A minibinder against a bacterial YbgC/FadM family acyl-CoA thioesterase

The binder covered an exposed strand of the thioesterase and a neighbouring, tyrosine-rich stretch of loop and helix. Its third strand paired with the target strand, while its second helix lay against the tyrosines. Every structure and outcome here was computed, and no affinity was measured.

Target: MENRLAVKVYYEDTDALGVVYYANYLKYFERSRTELIAGMGKTVREWNEDGYNFVVVKMTIKFHQPGKLGDECEVRTKIVPGSDYKLKMHQRLYRGEQLLTEADVHIACLDEDLTIRELPEMLVVWDDD

Starting binder, 86 residues: SPLPERPIADLSDAELQELIRQFFAELYRVVPRGPAADVIVPLEDRPRFERALEEAMRQIKDYPGLEMTEFFDDDGNYVQRFRKIQ

Folding the sequences together gives this model.
Amino acid sequence: MENRLAVKVYYEDTDALGVVYYANYLKYFERSRTELIAGMGKTVREWNEDGYNFVVVKMTIKFHQPGKLGDECEVRTKIVPGSDYKLKMHQRLYRGEQLLTEADVHIACLDEDLTIRELPEMLVVWDDD
Amino acid sequence: SPLPERPIADLSDAELQELIRQFFAELYRVVPRGPAADVIVPLEDRPRFERALEEAMRQIKDYPGLEMTEFFDDDGNYVQRFRKIQ
Repeated sequence: MENRLAVKVYYEDTDALGVVYYANYLKYFERSRTELIAGMGKTVREWNEDGYNFVVVKMTIKFHQPGKLGDECEVRTKIVPGSDYKLKMHQRLYRGEQLLTEADVHIACLDEDLTIRELPEMLVVWDDD
Repeated sequence: SPLPERPIADLSDAELQELIRQFFAELYRVVPRGPAADVIVPLEDRPRFERALEEAMRQIKDYPGLEMTEFFDDDGNYVQRFRKIQ
């Protein structure tokens, strides 16, 4: 289960030296997570309508190399083994073969009363074998 | 830790930005790998802290080997953890 999202770095994403602002990496990663969930059968909006509300409860981001104006990048997001209460994703931003930024993201699910609930079963990935 | 123990509510935006910049300067002064430093932010102050952090990071420009972790502690505070890993 992997999403690959093409990202081009535009002028609006960068500072005066053409370097990507910190907050824009978060936006690139979020878009890829949204698309990954949609590709598994139901969109985030459809899950919300069914009483499943996703929240990031922990995120670790590591910065290796800066993204720059005009870069043609790819976000790669995959679900890694978690639990019936915690959806874990590993995300990487590449420029060609070069890893620019990576993230580990932990997502919980809330009901309509904002109480922790089990994830939808189709989103649960168990540690294998 | 260079960040103050004062409540964030007692700081102006400029003071908060400068303290975050001083924190990054200290983080990068130490040897390649240091202990994590946590900023504990009452949930009500999170938006103001995030804006100050974003502005400070724009001024820093490049942060090789920076690891940032955000999470919530047992008291419901927003926590931003910083570590230099390289």

Each trial made substitutions in the baseline, the best binder up to that point, and was compared with it.

Trial 1. L66S altered a binder strand residue that packed against target F63 and shared a backbone hydrogen bond with it. The variant's predicted affinity sank below the baseline. No reliable pose emerged, but a small polar serine probably made a poor neighbour for the aromatic ring.

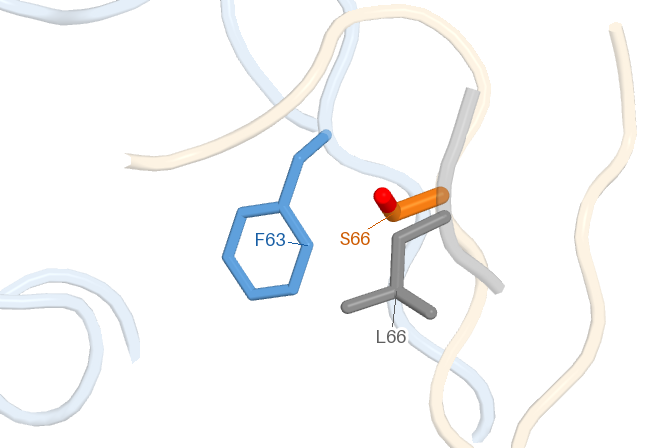
L66S beside target F63, with the old side chain gray, the new one orange and target residues blue. Only one of the repeated predictions is pictured each time, with dashes for its possible hydrogen bonds; the description keeps to bonds found in a majority of the models.

Trial 2. R58I replaced a second-helix arginine that rested on target Y21. The binder ended up binding far worse in the prediction, with no dependable placement. A short, branched isoleucine may have been unable to lie along the ring as arginine could.

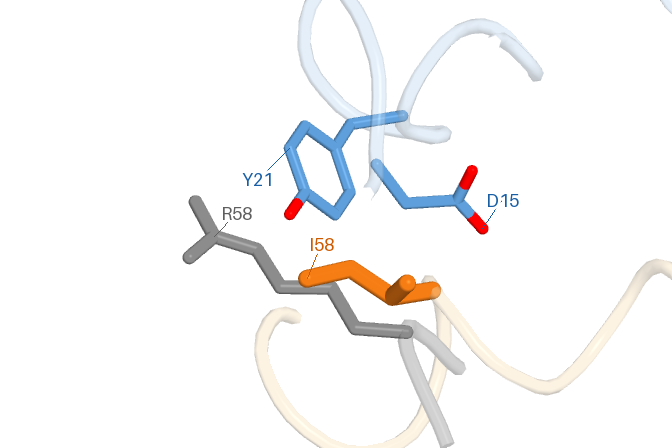
R58I overlaid on the earlier pose, near target D15 and Y21.

Trial 3. R58V and L66M changed the residues touching target Y21 and F63, respectively. Relative to the baseline, the pair was predicted to strongly disfavor complex formation, and the pose was uncertain. Valine branches like isoleucine, suggesting the same difficulty at binder position 58, although methionine could have contributed.

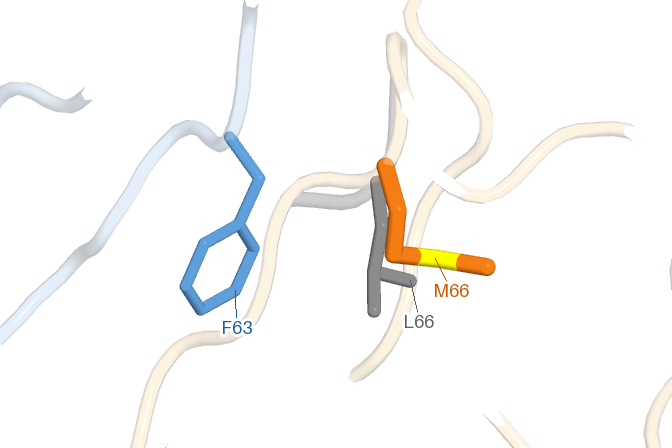
L66M near target F63.

Trial 4. E67A and E70T removed two strand glutamates, the first packing on target T60 and K62, the second packing and backbone-bonded to target M59. Predicted affinity stayed about level. A67 only grazed target I61 and K62, and T70 kept the backbone bond, so neither acidic side chain looked essential.

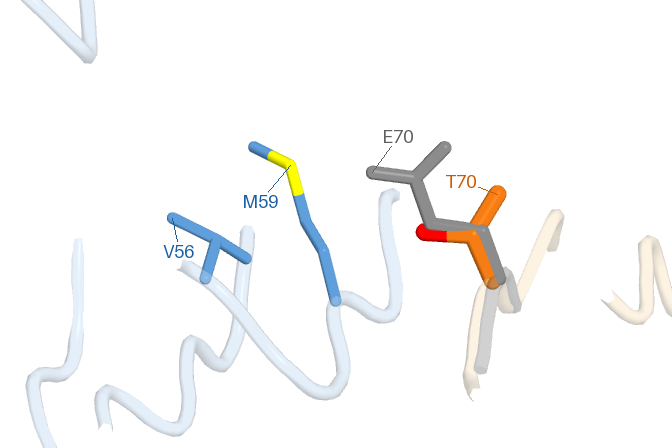
E70T with target V56 and M59.

Trial 5. Y63R replaced the binder loop tyrosine that packed on target F63. The modelled binder ended up binding worse. It had no trustworthy pose, but a flexible, charged side chain plausibly fitted this aromatic patch less well than a ring.

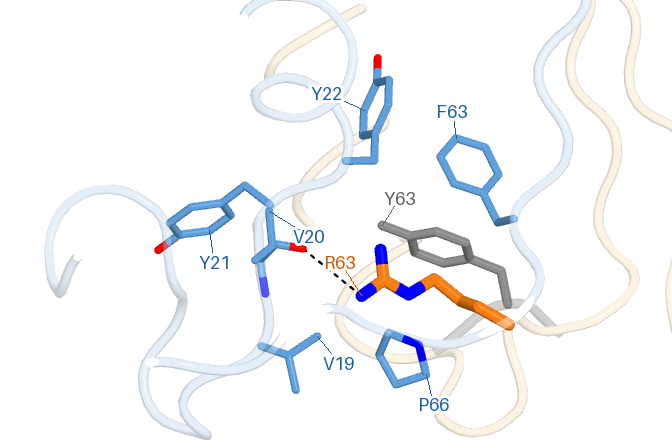
Y63R among target V20, Y21, Y22 and F63.

Trial 6. D62A changed a loop residue that brushed target P66, and L66M changed the leucine against target F63. Together they were predicted to disfavor the complex. A62 made no lasting contact, while M66 kept both packing and backbone bond. Binder E54 lost target A23 and binder M68 lost target F63, suggesting a small shift attributable to either substitution.

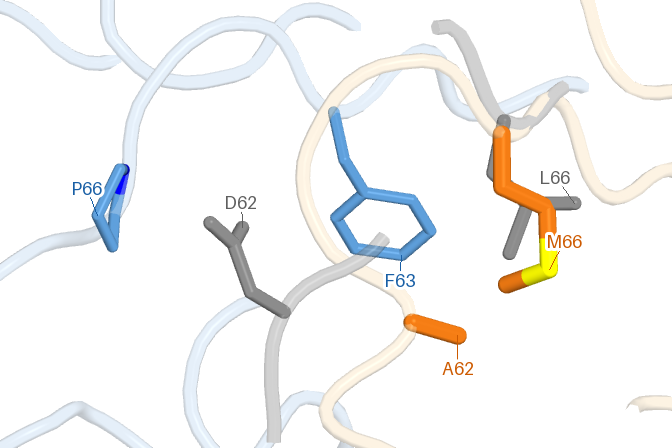
L66M and D62A with target F63 and P66.

Trial 7. E54R reversed the charge of a helix residue packed against target A23. Computed affinity fell far below the baseline. With no credible pose the cause remained unclear, though arginine's length or positive charge may have been unwelcome there.

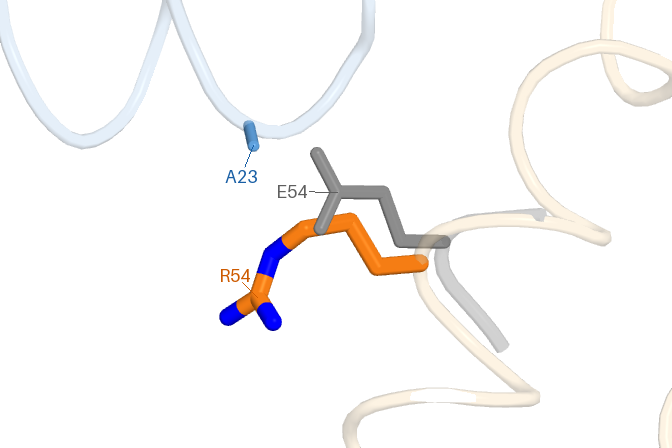
E54R superimposed on the earlier pose, beside target A23.

Trial 8. Y63S shortened the binder tyrosine lying against target F63. The binder was predicted to bind worse. Serine scarcely reached the phenylalanine, which, together with the arginine result, suggested that the ring itself mattered.

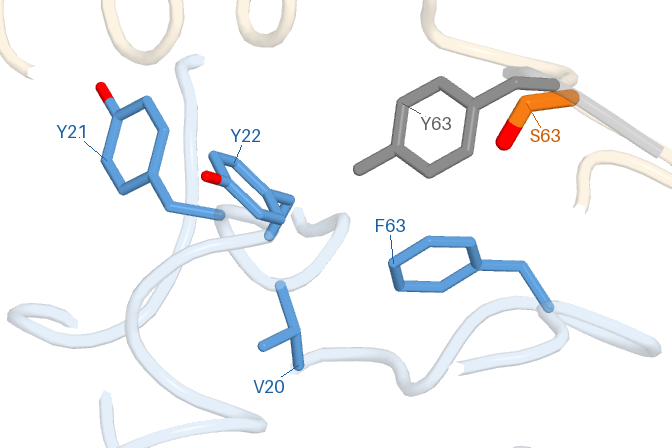
Y63S with target V20, Y21, Y22 and F63.

Trial 9. E70F put a ring in place of the strand glutamate that packed and paired with target M59. In the model this favored complex formation, and the variant became the baseline. F70 kept both interactions and also reached target V56, probably burying hydrophobic surface that glutamate and threonine could not cover.

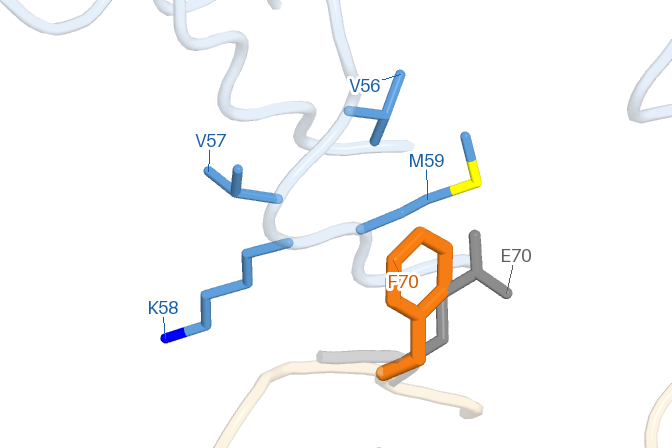
E70F along target V56, V57, K58 and M59.

Trial 10. P64A replaced a loop proline that made only glancing contact with target F63. Predicted affinity rose, and the substitution was carried forward alongside E70F. A64 lightly touched target F63 and H64, binder Y63 gained a hydrogen bond to the target V20 backbone, and binder L66 stopped packing on target F63. Removing proline's constraint may have let the loop seat its tyrosine better.

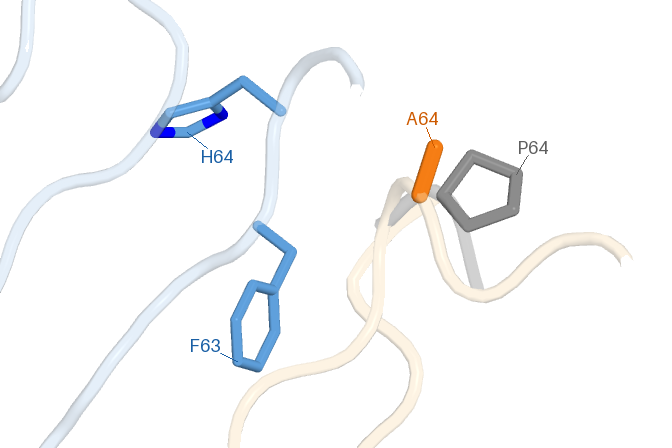
P64A beside target F63 and H64.

Trial 11. Y63N and F70M removed two binder rings. Y63 had hydrogen-bonded to the backbone of target V20 and Y22 and packed on target Y22 and F63, while F70 covered target V56 and M59. The binder ended up with weaker predicted binding. N63 retained only target F63, and M70 traded target V56 for K58. Either loss could have been responsible.

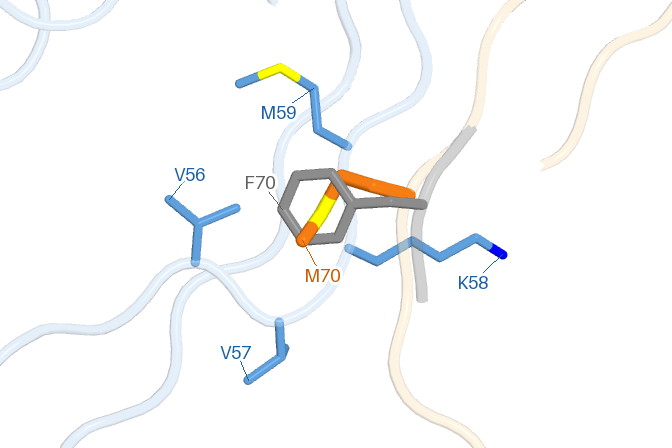
F70M along target V56, V57, K58 and M59.

Trial 12. L66A trimmed a residue now engaging target F63 only through its backbone, and I85Y enlarged one resting on target K62. The pair seemed to leave modelled complex formation unaffected, so neither was kept. A66 held the backbone bond. Y85 packed on target K62 and H64 and hydrogen-bonded to H64 and the F63 backbone, while binder Y63 exchanged target Y22 for V19, Y25 and P66. Gains and losses may have cancelled.

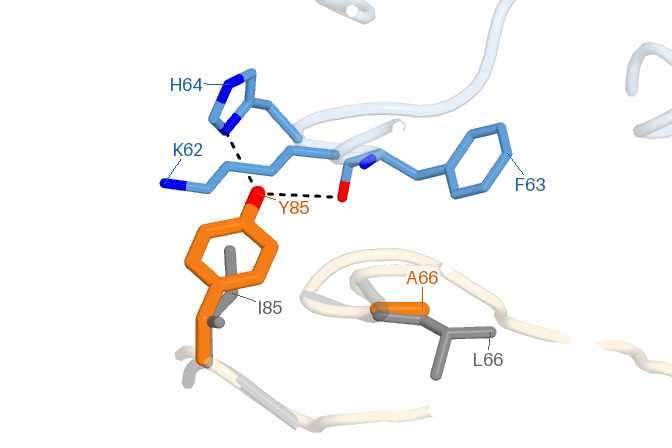
I85Y and L66A with target K62, F63 and H64.

Trial 13. P4V changed a proline near the binder's N terminus that had no regular target contact. Predicted affinity stayed level with the baseline. Valine also lay outside the interface. Elsewhere, binder L53 gained packing on target Y22 and binder E67 lost a salt bridge to target K62, with no evident net effect.

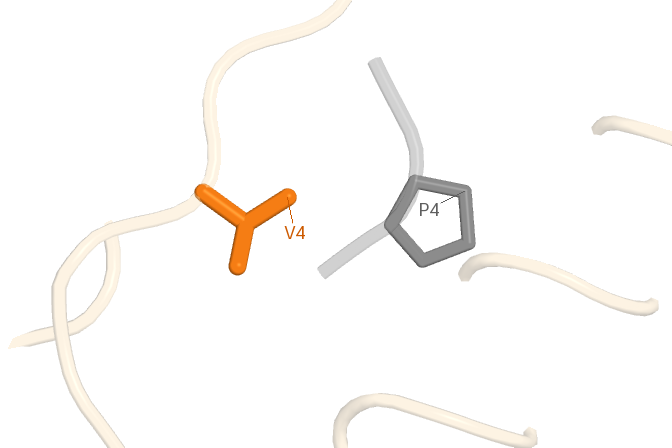
P4V, with the old binder overlaid on the new pose and no target residue close enough to draw.

Trial 14. R51E reversed a charge on the second helix at a position with no stable target contact. The binder was expected to bind about as well as before. E51 made no stable contact either, and the bridge from binder E67 to target K62 again disappeared, suggesting that it contributed little.

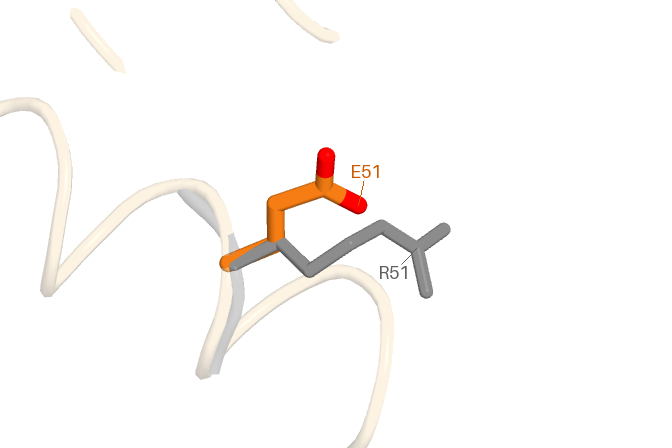
R51E, with no target residue near enough to show.

Trial 15. F71Y added a hydroxyl to the strand ring packed on target K58. Predicted complex formation was essentially unaffected. Y71 packed in the same place, presumably because either ring could lie against lysine's aliphatic stem.

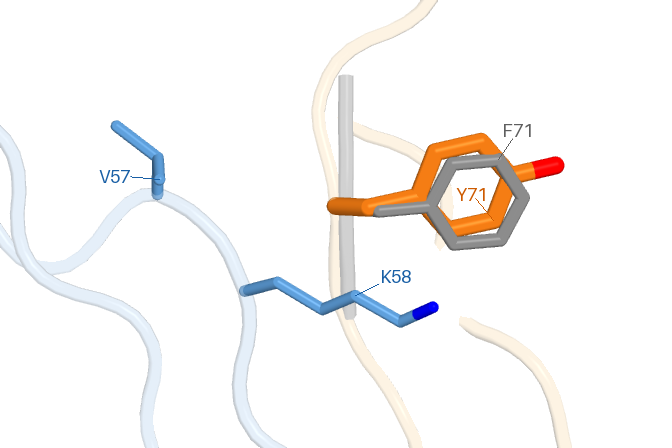
F71Y beside target V57 and K58.

Trial 16. L66V shortened the leucine whose backbone paired with target F63. Computed affinity held about level. Valine, a good strand former, preserved the bond. Side-chain size probably mattered little now that this position no longer packed on the ring, as it had when serine was tried.

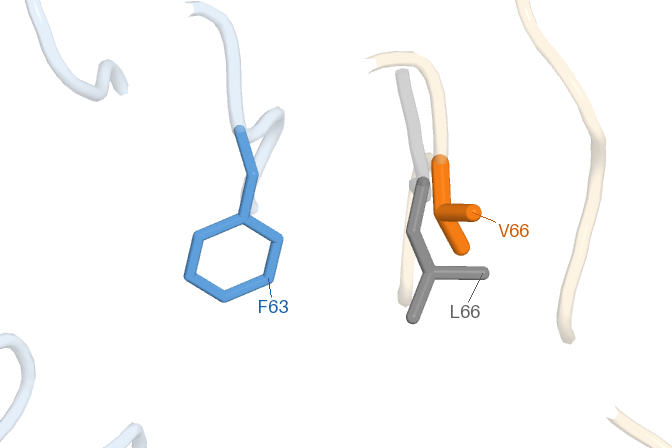
L66V next to target F63.

Trial 17. A64Y enlarged the alanine skimming target F63 and H64, and F70M replaced the ring over target V56 and M59. The binder ended up worse in predicted binding. Y64 hydrogen-bonded to target Y25 and packed on target F63 through P66, while M70 again left target V56 for K58. That repeated loss cast suspicion on F70M, but it was never tested alone.

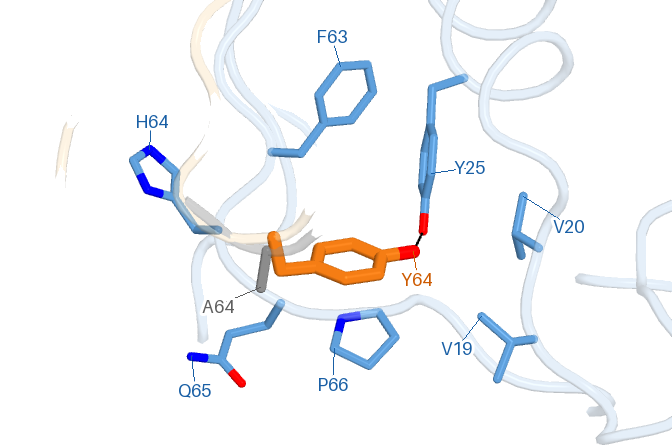
A64Y among target Y25, F63, H64, Q65 and P66.

Trial 18. R58H exchanged the arginine on target Y21 for histidine. This seemed to leave modelled complex formation unchanged and was not kept. H58 still packed on the tyrosine. Histidine and arginine both offer flat, polar groups, which may explain the contrast with isoleucine and valine, though those were tried on an earlier baseline.

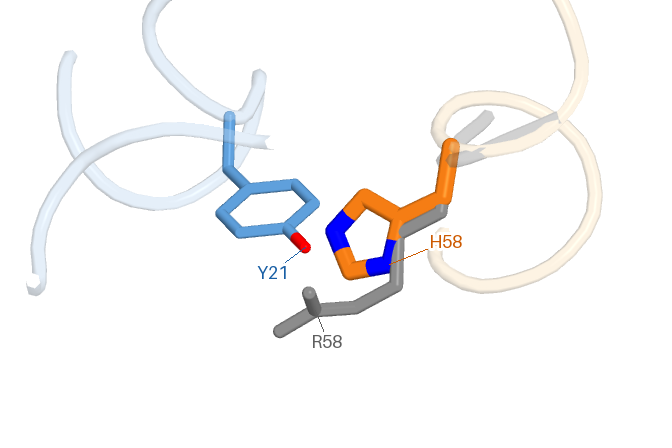
R58H against target Y21.

Trial 19. P4V and L27E changed the N-terminal loop and first helix, where neither original residue held a steady target contact. Predicted affinity rose far above the baseline, and both were kept. Neither new residue engaged the target. Binder L53 gained target Y22, binder I85 gained target H64, and the salt bridge to target K62 vanished. Since P4V alone had been neutral, L27E apparently made the difference, perhaps together with valine. The contacts did not explain so large a gain.

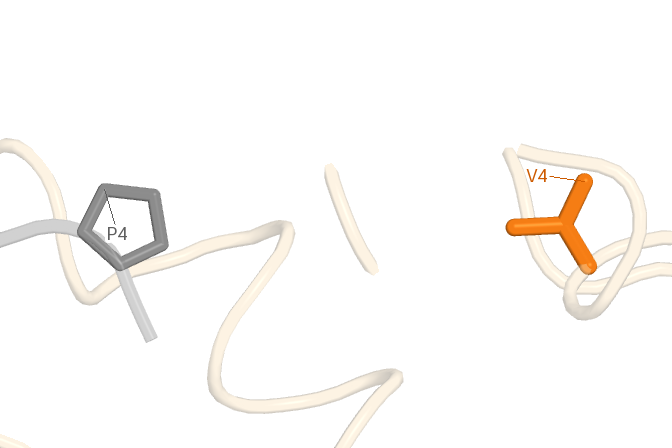
P4V, with the old binder placed on the new pose and no target residue within drawing range.

The trial 19 design was the best overall, carrying P4V, L27E, P64A and E70F. It had a confidently modelled interface and was predicted to bind far better than the starting binder.

Final binder: SPLVERPIADLSDAELQELIRQFFAEEYRVVPRGPAADVIVPLEDRPRFERALEEAMRQIKDYAGLEMTFFFDDDGNYVQRFRKIQ

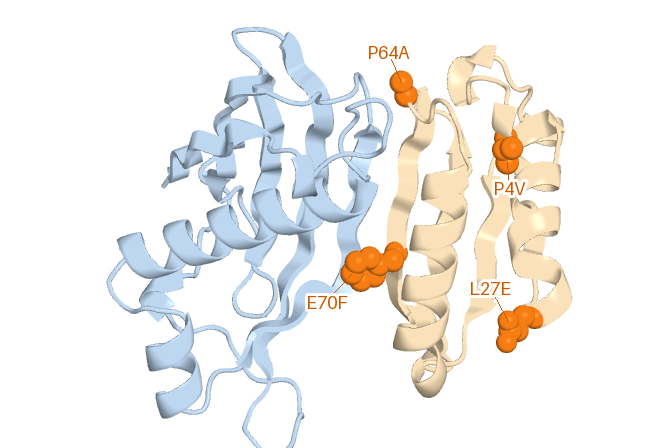
The final complex, with the target pale blue, the binder pale orange and the substituted side chains as orange spheres.

The predictions favored a binder strand, residues 65 to 70, paired by backbone hydrogen bonds to target M59, I61 and F63, with phenylalanine at binder position 70 reaching target V56. They also favored covering the target's aromatic patch. Binder L53, E54, M57 and M68 surrounded target Y22, a flat, polar arginine or histidine at binder position 58 met target Y21, and binder Y63 combined ring packing with hydrogen bonds to the target backbone. Alanine was preferred to proline beside it at position 64, and glutamate at 27, in the company of V4, helped for reasons that remained unclear.

Within the binder, the models argued against arginine at 54, beta-branched residues at 58, losing the ring at 63, serine at 66 in the starting context and, less certainly, methionine at 70. They tolerated valine at 66, tyrosine at 71 and loss of the salt bridge to target K62, and extra contacts alone did not ensure better predicted binding.